The binder covers a surface of a bacterial transcriptional repressor where a helix runs beside an exposed β-strand, with hydrophobic side chains between them. None of the binders described here has been made or assayed, and all structures and binding effects are predictions.

Target sequence: MKLSNTNQRRIIIEELRNLYTHPTADELYVIVREKLPQISLGTVYRNLELLADAGKVLKLELSGKQKRFDGNVNKHFHMRCRACGRIEDMHADKMSEIDRNLNDLVDKLKVDGYRLELNGLCNKCRAEEE

Starting 80-residue minibinder: EYEIESLPVDPEARDLIKSLIRLMLRAPSIEEIEVDFDGDRLAILKARVGDRIYFAVVLGGPGFEERVARVKREFERLRQ

Predicted structure:
């Protein structure tokens, strides 16, 4: 069953899922308005929040930073660049041992889950500084 | 100086730490990893000094942020 205003929401999630950068609402708005010229930033933000509440996207809340959104709700890991603030995906196939060890420890500690934060320099910023 | 490599940890935590170090060796972009298990915290920091790569493991508990900052200062000294 379709929900109201689904065309705008469909385009937003499609564009978000095509991105590897996990944009802010502002960054996604620039891209989405190329296809929906009359869309407002507020509409993009509202749809991202609705999609996050529905479990269709992940809302990434980094300390003191504007929220970023990930259209891939499957479990994977993110690295934040300390220079530019960009968030990069860490491939799940390289992370399977880590995911297993994290879940083992979650079970031992009897907690609901974990938060993993990776920090460093993305390839672009590393080349500029090194 | 502050050394953390001999701290007692559960086998599960040791296995996690080893796998995180292996990841950091494969991914030069990663400098720091922090894990939070609902208040139980762990950090691993990496520094390259010449041809050597150093790792420091910081276990949770009182003064966690201060201890992480201390490791960062020590790593900066080693780069001199």
């Amino acid at each position: 069953m379709k929900l109201s205003n689904t065309n705008q929401r469909r385009i937003i999630i499609e564009e978000l899922r095509n991105l590897y950068t996990h944009p802010t609402a502002d960054e996604l708005y620039v891209i989405v308005r190329e296809k929906l010229p009359q869309i407002s930033l507020g509409t993009v933000y509202r749809n991202l929040e609705l999609l996050a509440d529905a479990g269709k996207v992940l809302k990434l809340e980094l300390s003191g930073k504007q929220k970023r959104f990930d259209g891939n709700v499957n479990k994977h890991f993110h690295m934040r660049c300390r220079a530019c603030g960009r968030i990069e995906d860490m491939h799940a196939d390289k992370m399977s041992e880590i995911d297993r060890n994290l879940n083992d420890l979650v079970d031992k500690l009897k907690v609901d889950g974990y938060r993993l934060e990776l920090n460093g320099l993305c390839n672009k910023c590393r080349a500029e500084e090194e | 100086e502050y050394e953390i490599e001999s701290l007692p940890v559960d086998p599960e935590a040791r296995d996690l730490i080893k796998s995180l170090i292996r990841l950091m060796l494969r991914a030069p972009s990663i400098e720091e990893i922090e894990v939070d298990f609902d208040g139980d915290r762990l950090a691993i920091l990496k520094a390259r000094v010449g041809d050597r790569i150093y790792f420091a493991v910081v276990l949770g508990g009182p003064g966690f942020e201060e201890r992480v900052a201390r490791v960062k200062r020590e790593f900066e000294r080693l780069r001199q």

The binder's first helix lays L16, L20 and L23 against the target around I98 and L102. Its first strand pairs with the backbone of target R115, E117 and N119, and ends with F37 in a hydrophobic cluster. This design is the initial running best.

## Design 1

The predicted grip of the A13→V + D15→A + R26→E + S29→Q variant neither tightens nor loosens. Binder E26 forms a salt bridge with target K94, and Q29 meets target M79, but hydrogen bonds to target N101 and N123 disappear. Gains and losses may cancel, and the starting design stays.

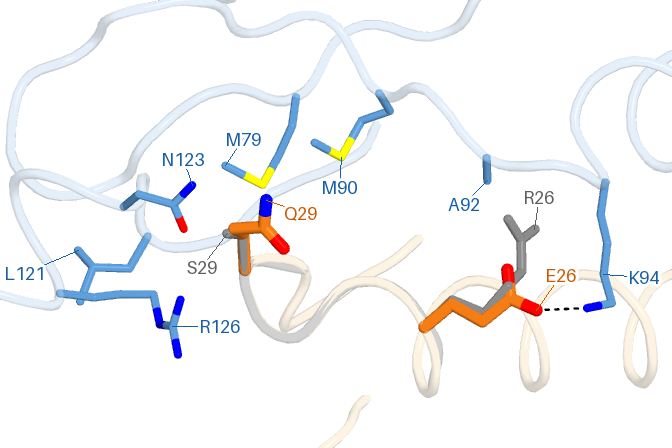
S29→Q and R26→E, with old side chains in gray, new ones in orange and target residues, including M79 and K94, in blue. Dashes in these pictures mark polar contacts in a single prediction; the discussion ignores those that don't recur across predictions.

## Design 2

Under L23→Y + I30→N + E32→Q + E34→L, computed affinity is essentially unmoved. The binder's larger Y23 reaches target M90 and L118, the very residues that polar N30 abandons. One change may offset the other, and none is kept.

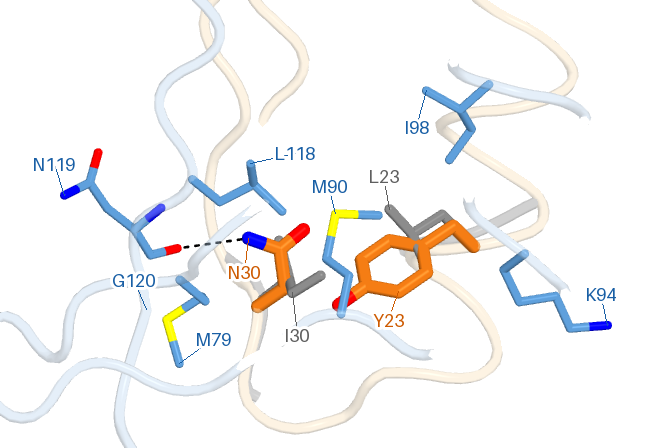
L23→Y and I30→N near target M90, I98 and L118.

## Design 3

Introducing F37→P + D38→H gives a steep decline in predicted binding. No reliable complex emerges. Binder F37 normally fits among target L102, L105, V106, L109, V111 and Y114. Proline probably cannot fill that space and may distort the strand, although histidine's share is unknown.

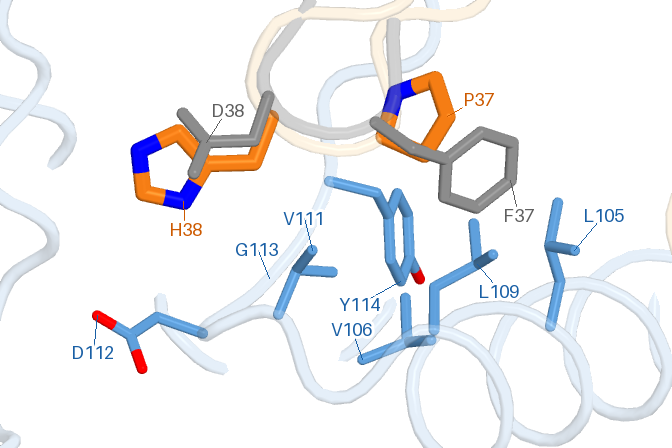
F37→P and D38→H near target L109, V111 and Y114.

## Design 4

L16→Y + V35→A + D36→P + D38→E is expected to lower binding sharply. Again the binder cannot be placed with confidence. Proline lacks the amide hydrogen used in strand pairing, so it may break the backbone link to target R115. The changes at binder positions 16 and 35 could also upset packing around target L102.

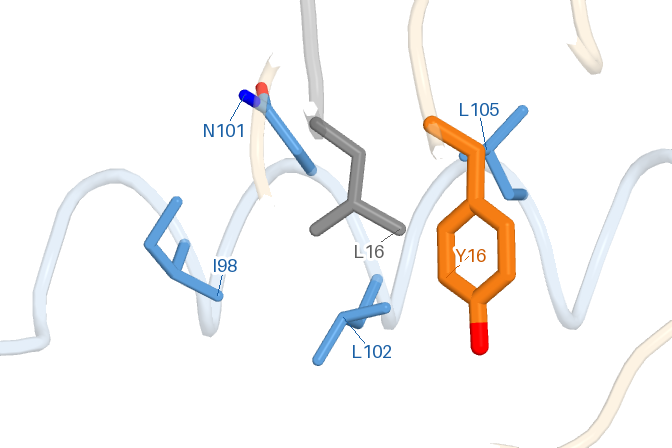
L16→Y beside target N101 and L102.

## Design 5

With L23→F + S29→Q + D38→E in place, the binder is predicted to outperform the running best. Its F23 keeps target I98 and exchanges M95 for F77, A92 and L118, suggesting that a ring fills this hollow more fully. Binder Q29 lies against target M79, N123 and R126, while the longer E38 hydrogen-bonds to the backbone of target D112. All three changes carry forward, their individual contributions unresolved.

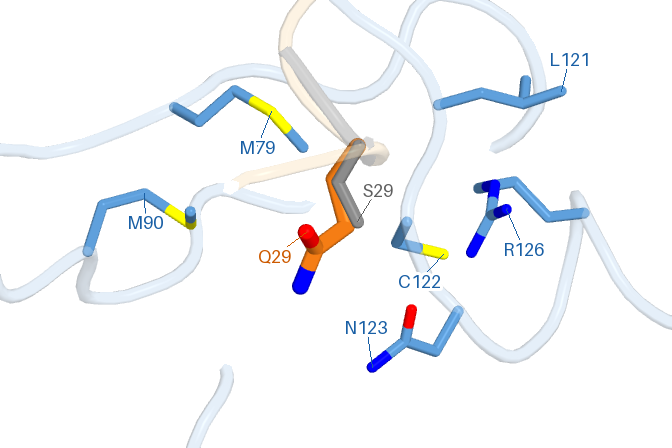
S29→Q among target M79, N123 and R126.

## Design 6

Modelling places E34→L + D40→H above the running best. Binder L34 preserves the backbone bond to target E117 and rests against that residue, plausibly relieving repulsion between two glutamates. Binder H40 touches target L109, as the aspartate does. Both changes carry forward.

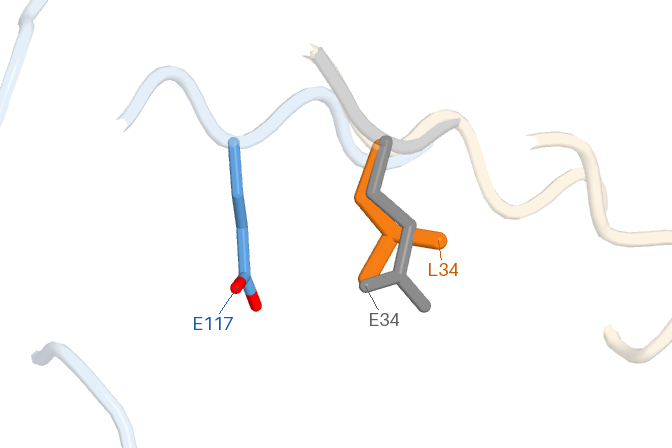
E34→L beside target E117.

## Design 7

The modelled grip of the E12→R + D36→Y variant loosens. Binder R12 adds a hydrogen bond to target D104, and Y36 lies across target R115 and E117. However, binder F23 loses target F77 and A92, which may cost more than the new surface contacts supply.

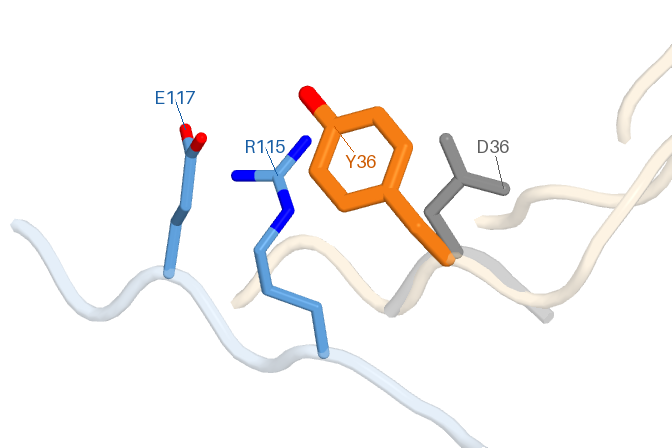
D36→Y beside target R115 and E117.

## Design 8

Under F23→L + Q29→S + H40→N, predicted affinity moves downward. Leucine falls short of target F77, A92 and L118. Serine hydrogen-bonds to target N123 and R126 but leaves M79, while asparagine still touches target L109. Reduced packing is a likely cause.

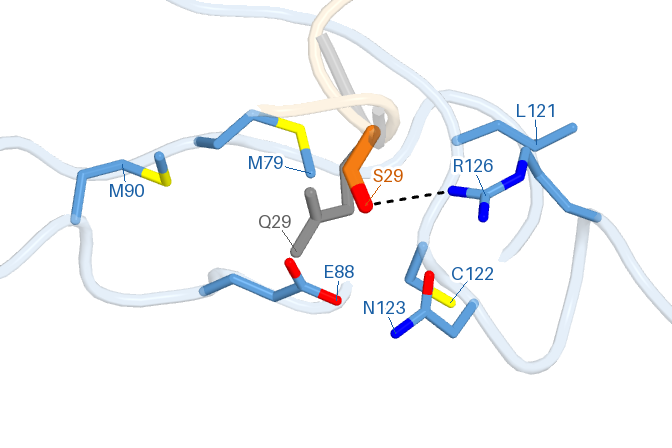
Q29→S among target M79, N123 and R126.

## Design 9

Introducing S19→A + F23→L + L34→E + E38→S brings a large decline in computed binding. The binder loses its ring at position 23, sheds hydrogen bonds to target N101 and D112, and again sets a negative charge beside target E117. These penalties probably accumulate.

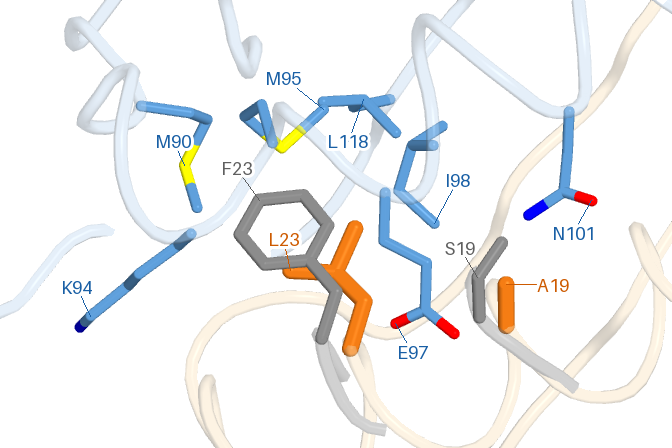
F23→L and S19→A near target E97, I98 and N101.

## Design 10

I30→A + D36→A is expected to lower binding. Binder I30 sits against target M90 and L118, whereas alanine only grazes this patch. Binder A36 retains its backbone bond to target R115, so the lost hydrophobic contact is the more visible explanation, though it is not isolated.

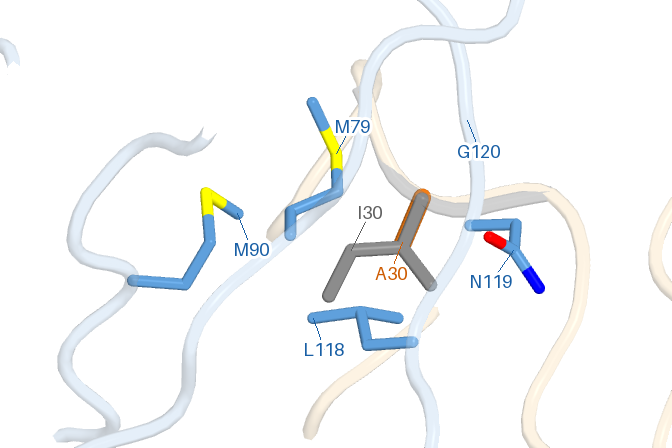
I30→A near target M90 and L118.

## Design 11

With D15→N + F37→Y + E38→R, the binder is predicted to fall far short of the running best. Its N15 still bonds to target N101, but Y37 loses target L102 and V106, perhaps because a hydroxyl suits this nonpolar pocket poorly. Binder R38 gives up the bond to target D112, and F23 loses target F77 and A92.

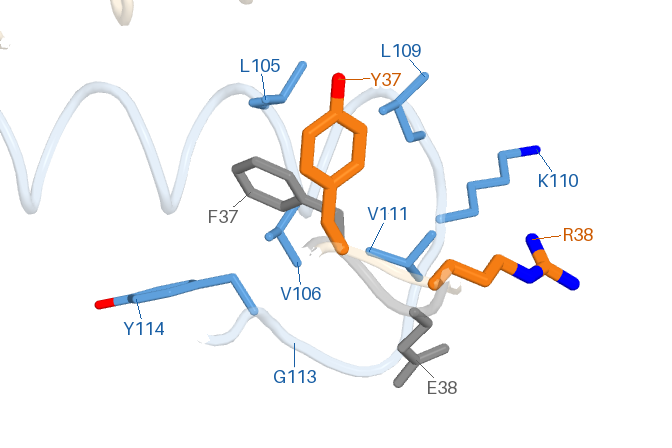
F37→Y and E38→R near target V106, V111 and Y114.

## Design 12

The prediction for A13→G + Q29→A + E38→I places it below the running best. Glycine scarcely reaches target L105 and may destabilize the binder's helix. Alanine loses target N123 and R126, and isoleucine's side chain cannot hydrogen-bond to target D112. Any of these could contribute.

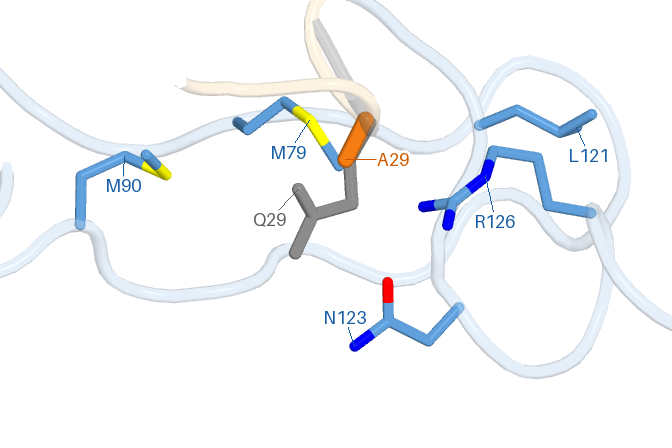
Q29→A among target M79, N123 and R126.

## Design 13

The computed grip of the I33→K + E38→K variant loosens drastically. No dependable bound arrangement is found. Binder I33 normally rests on target L116 and L118, where burying a charged lysine would likely be costly. The charge reversal at binder position 38 may add to the effect.

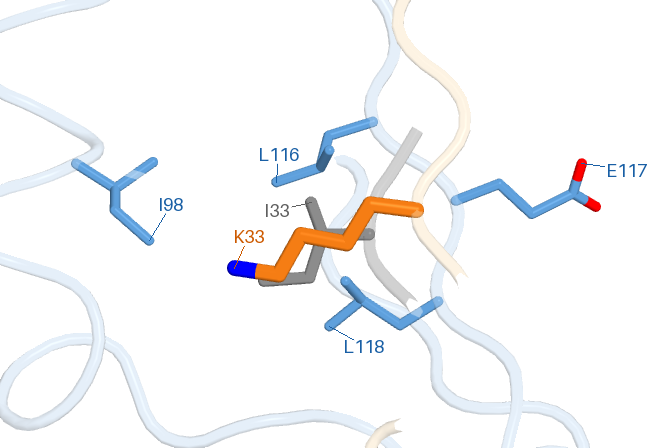
I33→K near target I98, L116 and L118.

## Design 14

Under F23→L + E38→D, modelled affinity falls. Leucine contacts only target I98, and aspartate remains near the negative charge of target D112 without bonding to its backbone. Both changes conserve chemical character, suggesting that size and reach matter at one or both positions.

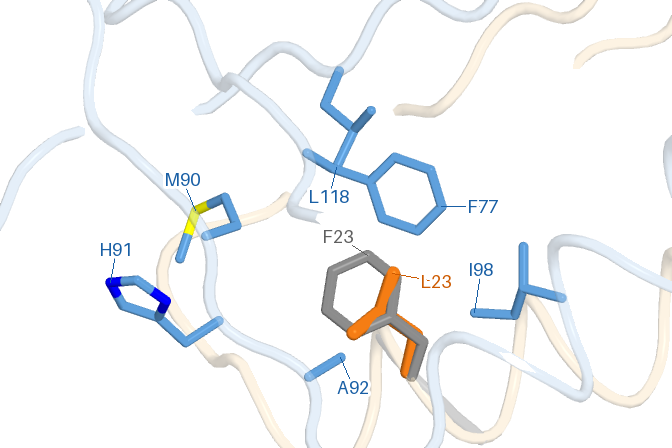
F23→L among target F77, A92, I98 and L118.

## Design 15

Introducing E1→G + E12→H + R26→E + L59→A yields an improvement in predicted binding. Binder position 26 trades a salt bridge with target D93 for a hydrogen bond to its backbone, despite the like charges. Binder H12 leaves target K108, and positions 1 and 59 have no stable target contact before or after. The contacts do not explain the gain. All four changes carry forward.

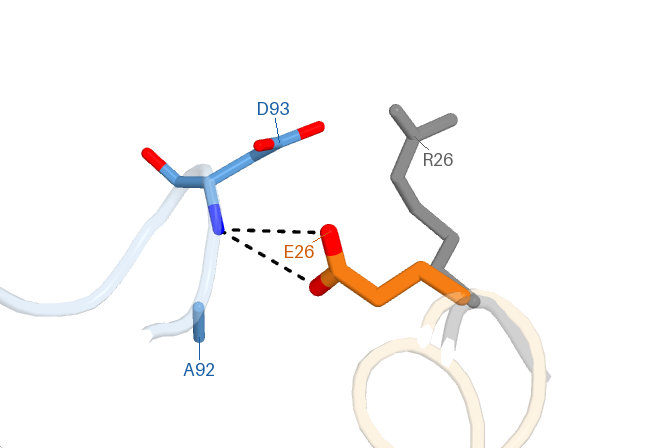
R26→E beside target A92 and D93.

## Design 16

D10→Y + E26→N is expected to leave binding about intact. Binder position 10 loses its glancing contact with target L105 and K108, and N26 lets go of target D93. The D93 contact therefore appears dispensable. The running best is unchanged.

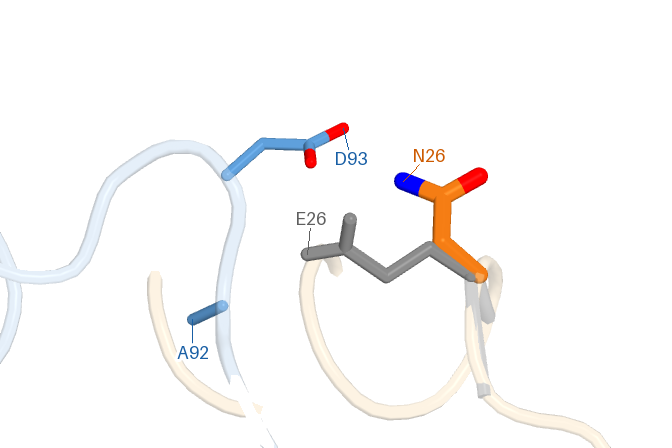
E26→N beside target A92 and D93.

## Design 17

With E26→D + I30→V + D36→G + H40→N in place, the binder is predicted to underperform the running best. Its D26 forms a salt bridge with target K94 and V30 keeps target M90 and L118, but N40 loses target L109. Glycine retains the bond to target R115 yet may make the binder's strand too flexible. No single cause stands out.

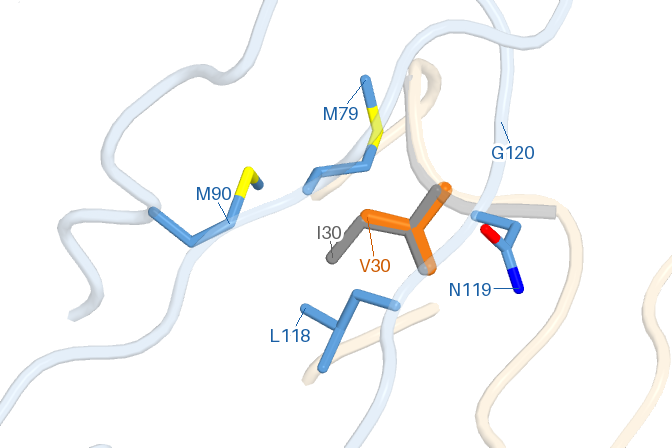
I30→V near target M90 and L118.

## The resulting binder

Design 15 is the overall best, with a confidently modelled interface and far better predicted binding than the start. It combines E1→G + E12→H + L23→F + R26→E + S29→Q + E34→L + D38→E + D40→H + L59→A.

Final sequence: GYEIESLPVDPHARDLIKSLIRFMLEAPQIEEILVDFEGHRLAILKARVGDRIYFAVVAGGPGFEERVARVKREFERLRQ

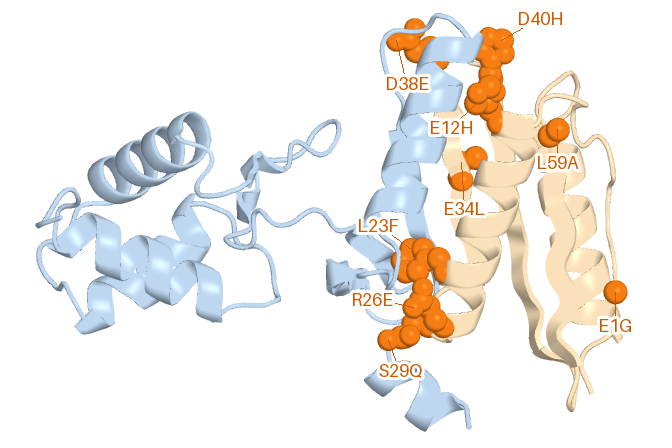
The final complex, with the target in pale blue, the binder in pale orange and side chains that differ from the start as orange spheres.

## What the target wants

The predictions favor a binder that pairs a strand with target R115 to L121 and fills the adjoining hydrophobic surface. Because changes always come in groups, preferences at single positions are inferences.

Two binder phenylalanines appear to anchor the interface: F23 among target F77, A92, I98 and L118, and F37 among target L102, L105, V106, L109 and Y114. Binder L16, I30, I33 and V35 supply further nonpolar packing. At the edges, the favored designs have glutamine at 29 reaching target N123 and R126, uncharged leucine at 34 facing target E117, and glutamate at 38 reaching the backbone of target D112. Binder position 26 seems tolerant.

The predictions disfavor designs with proline in the pairing strand, lysine at 33, tyrosine at 37, or a return to leucine at 23. Every design that replaces binder D36 or E38 also has weaker predicted binding, even when it adds contacts elsewhere.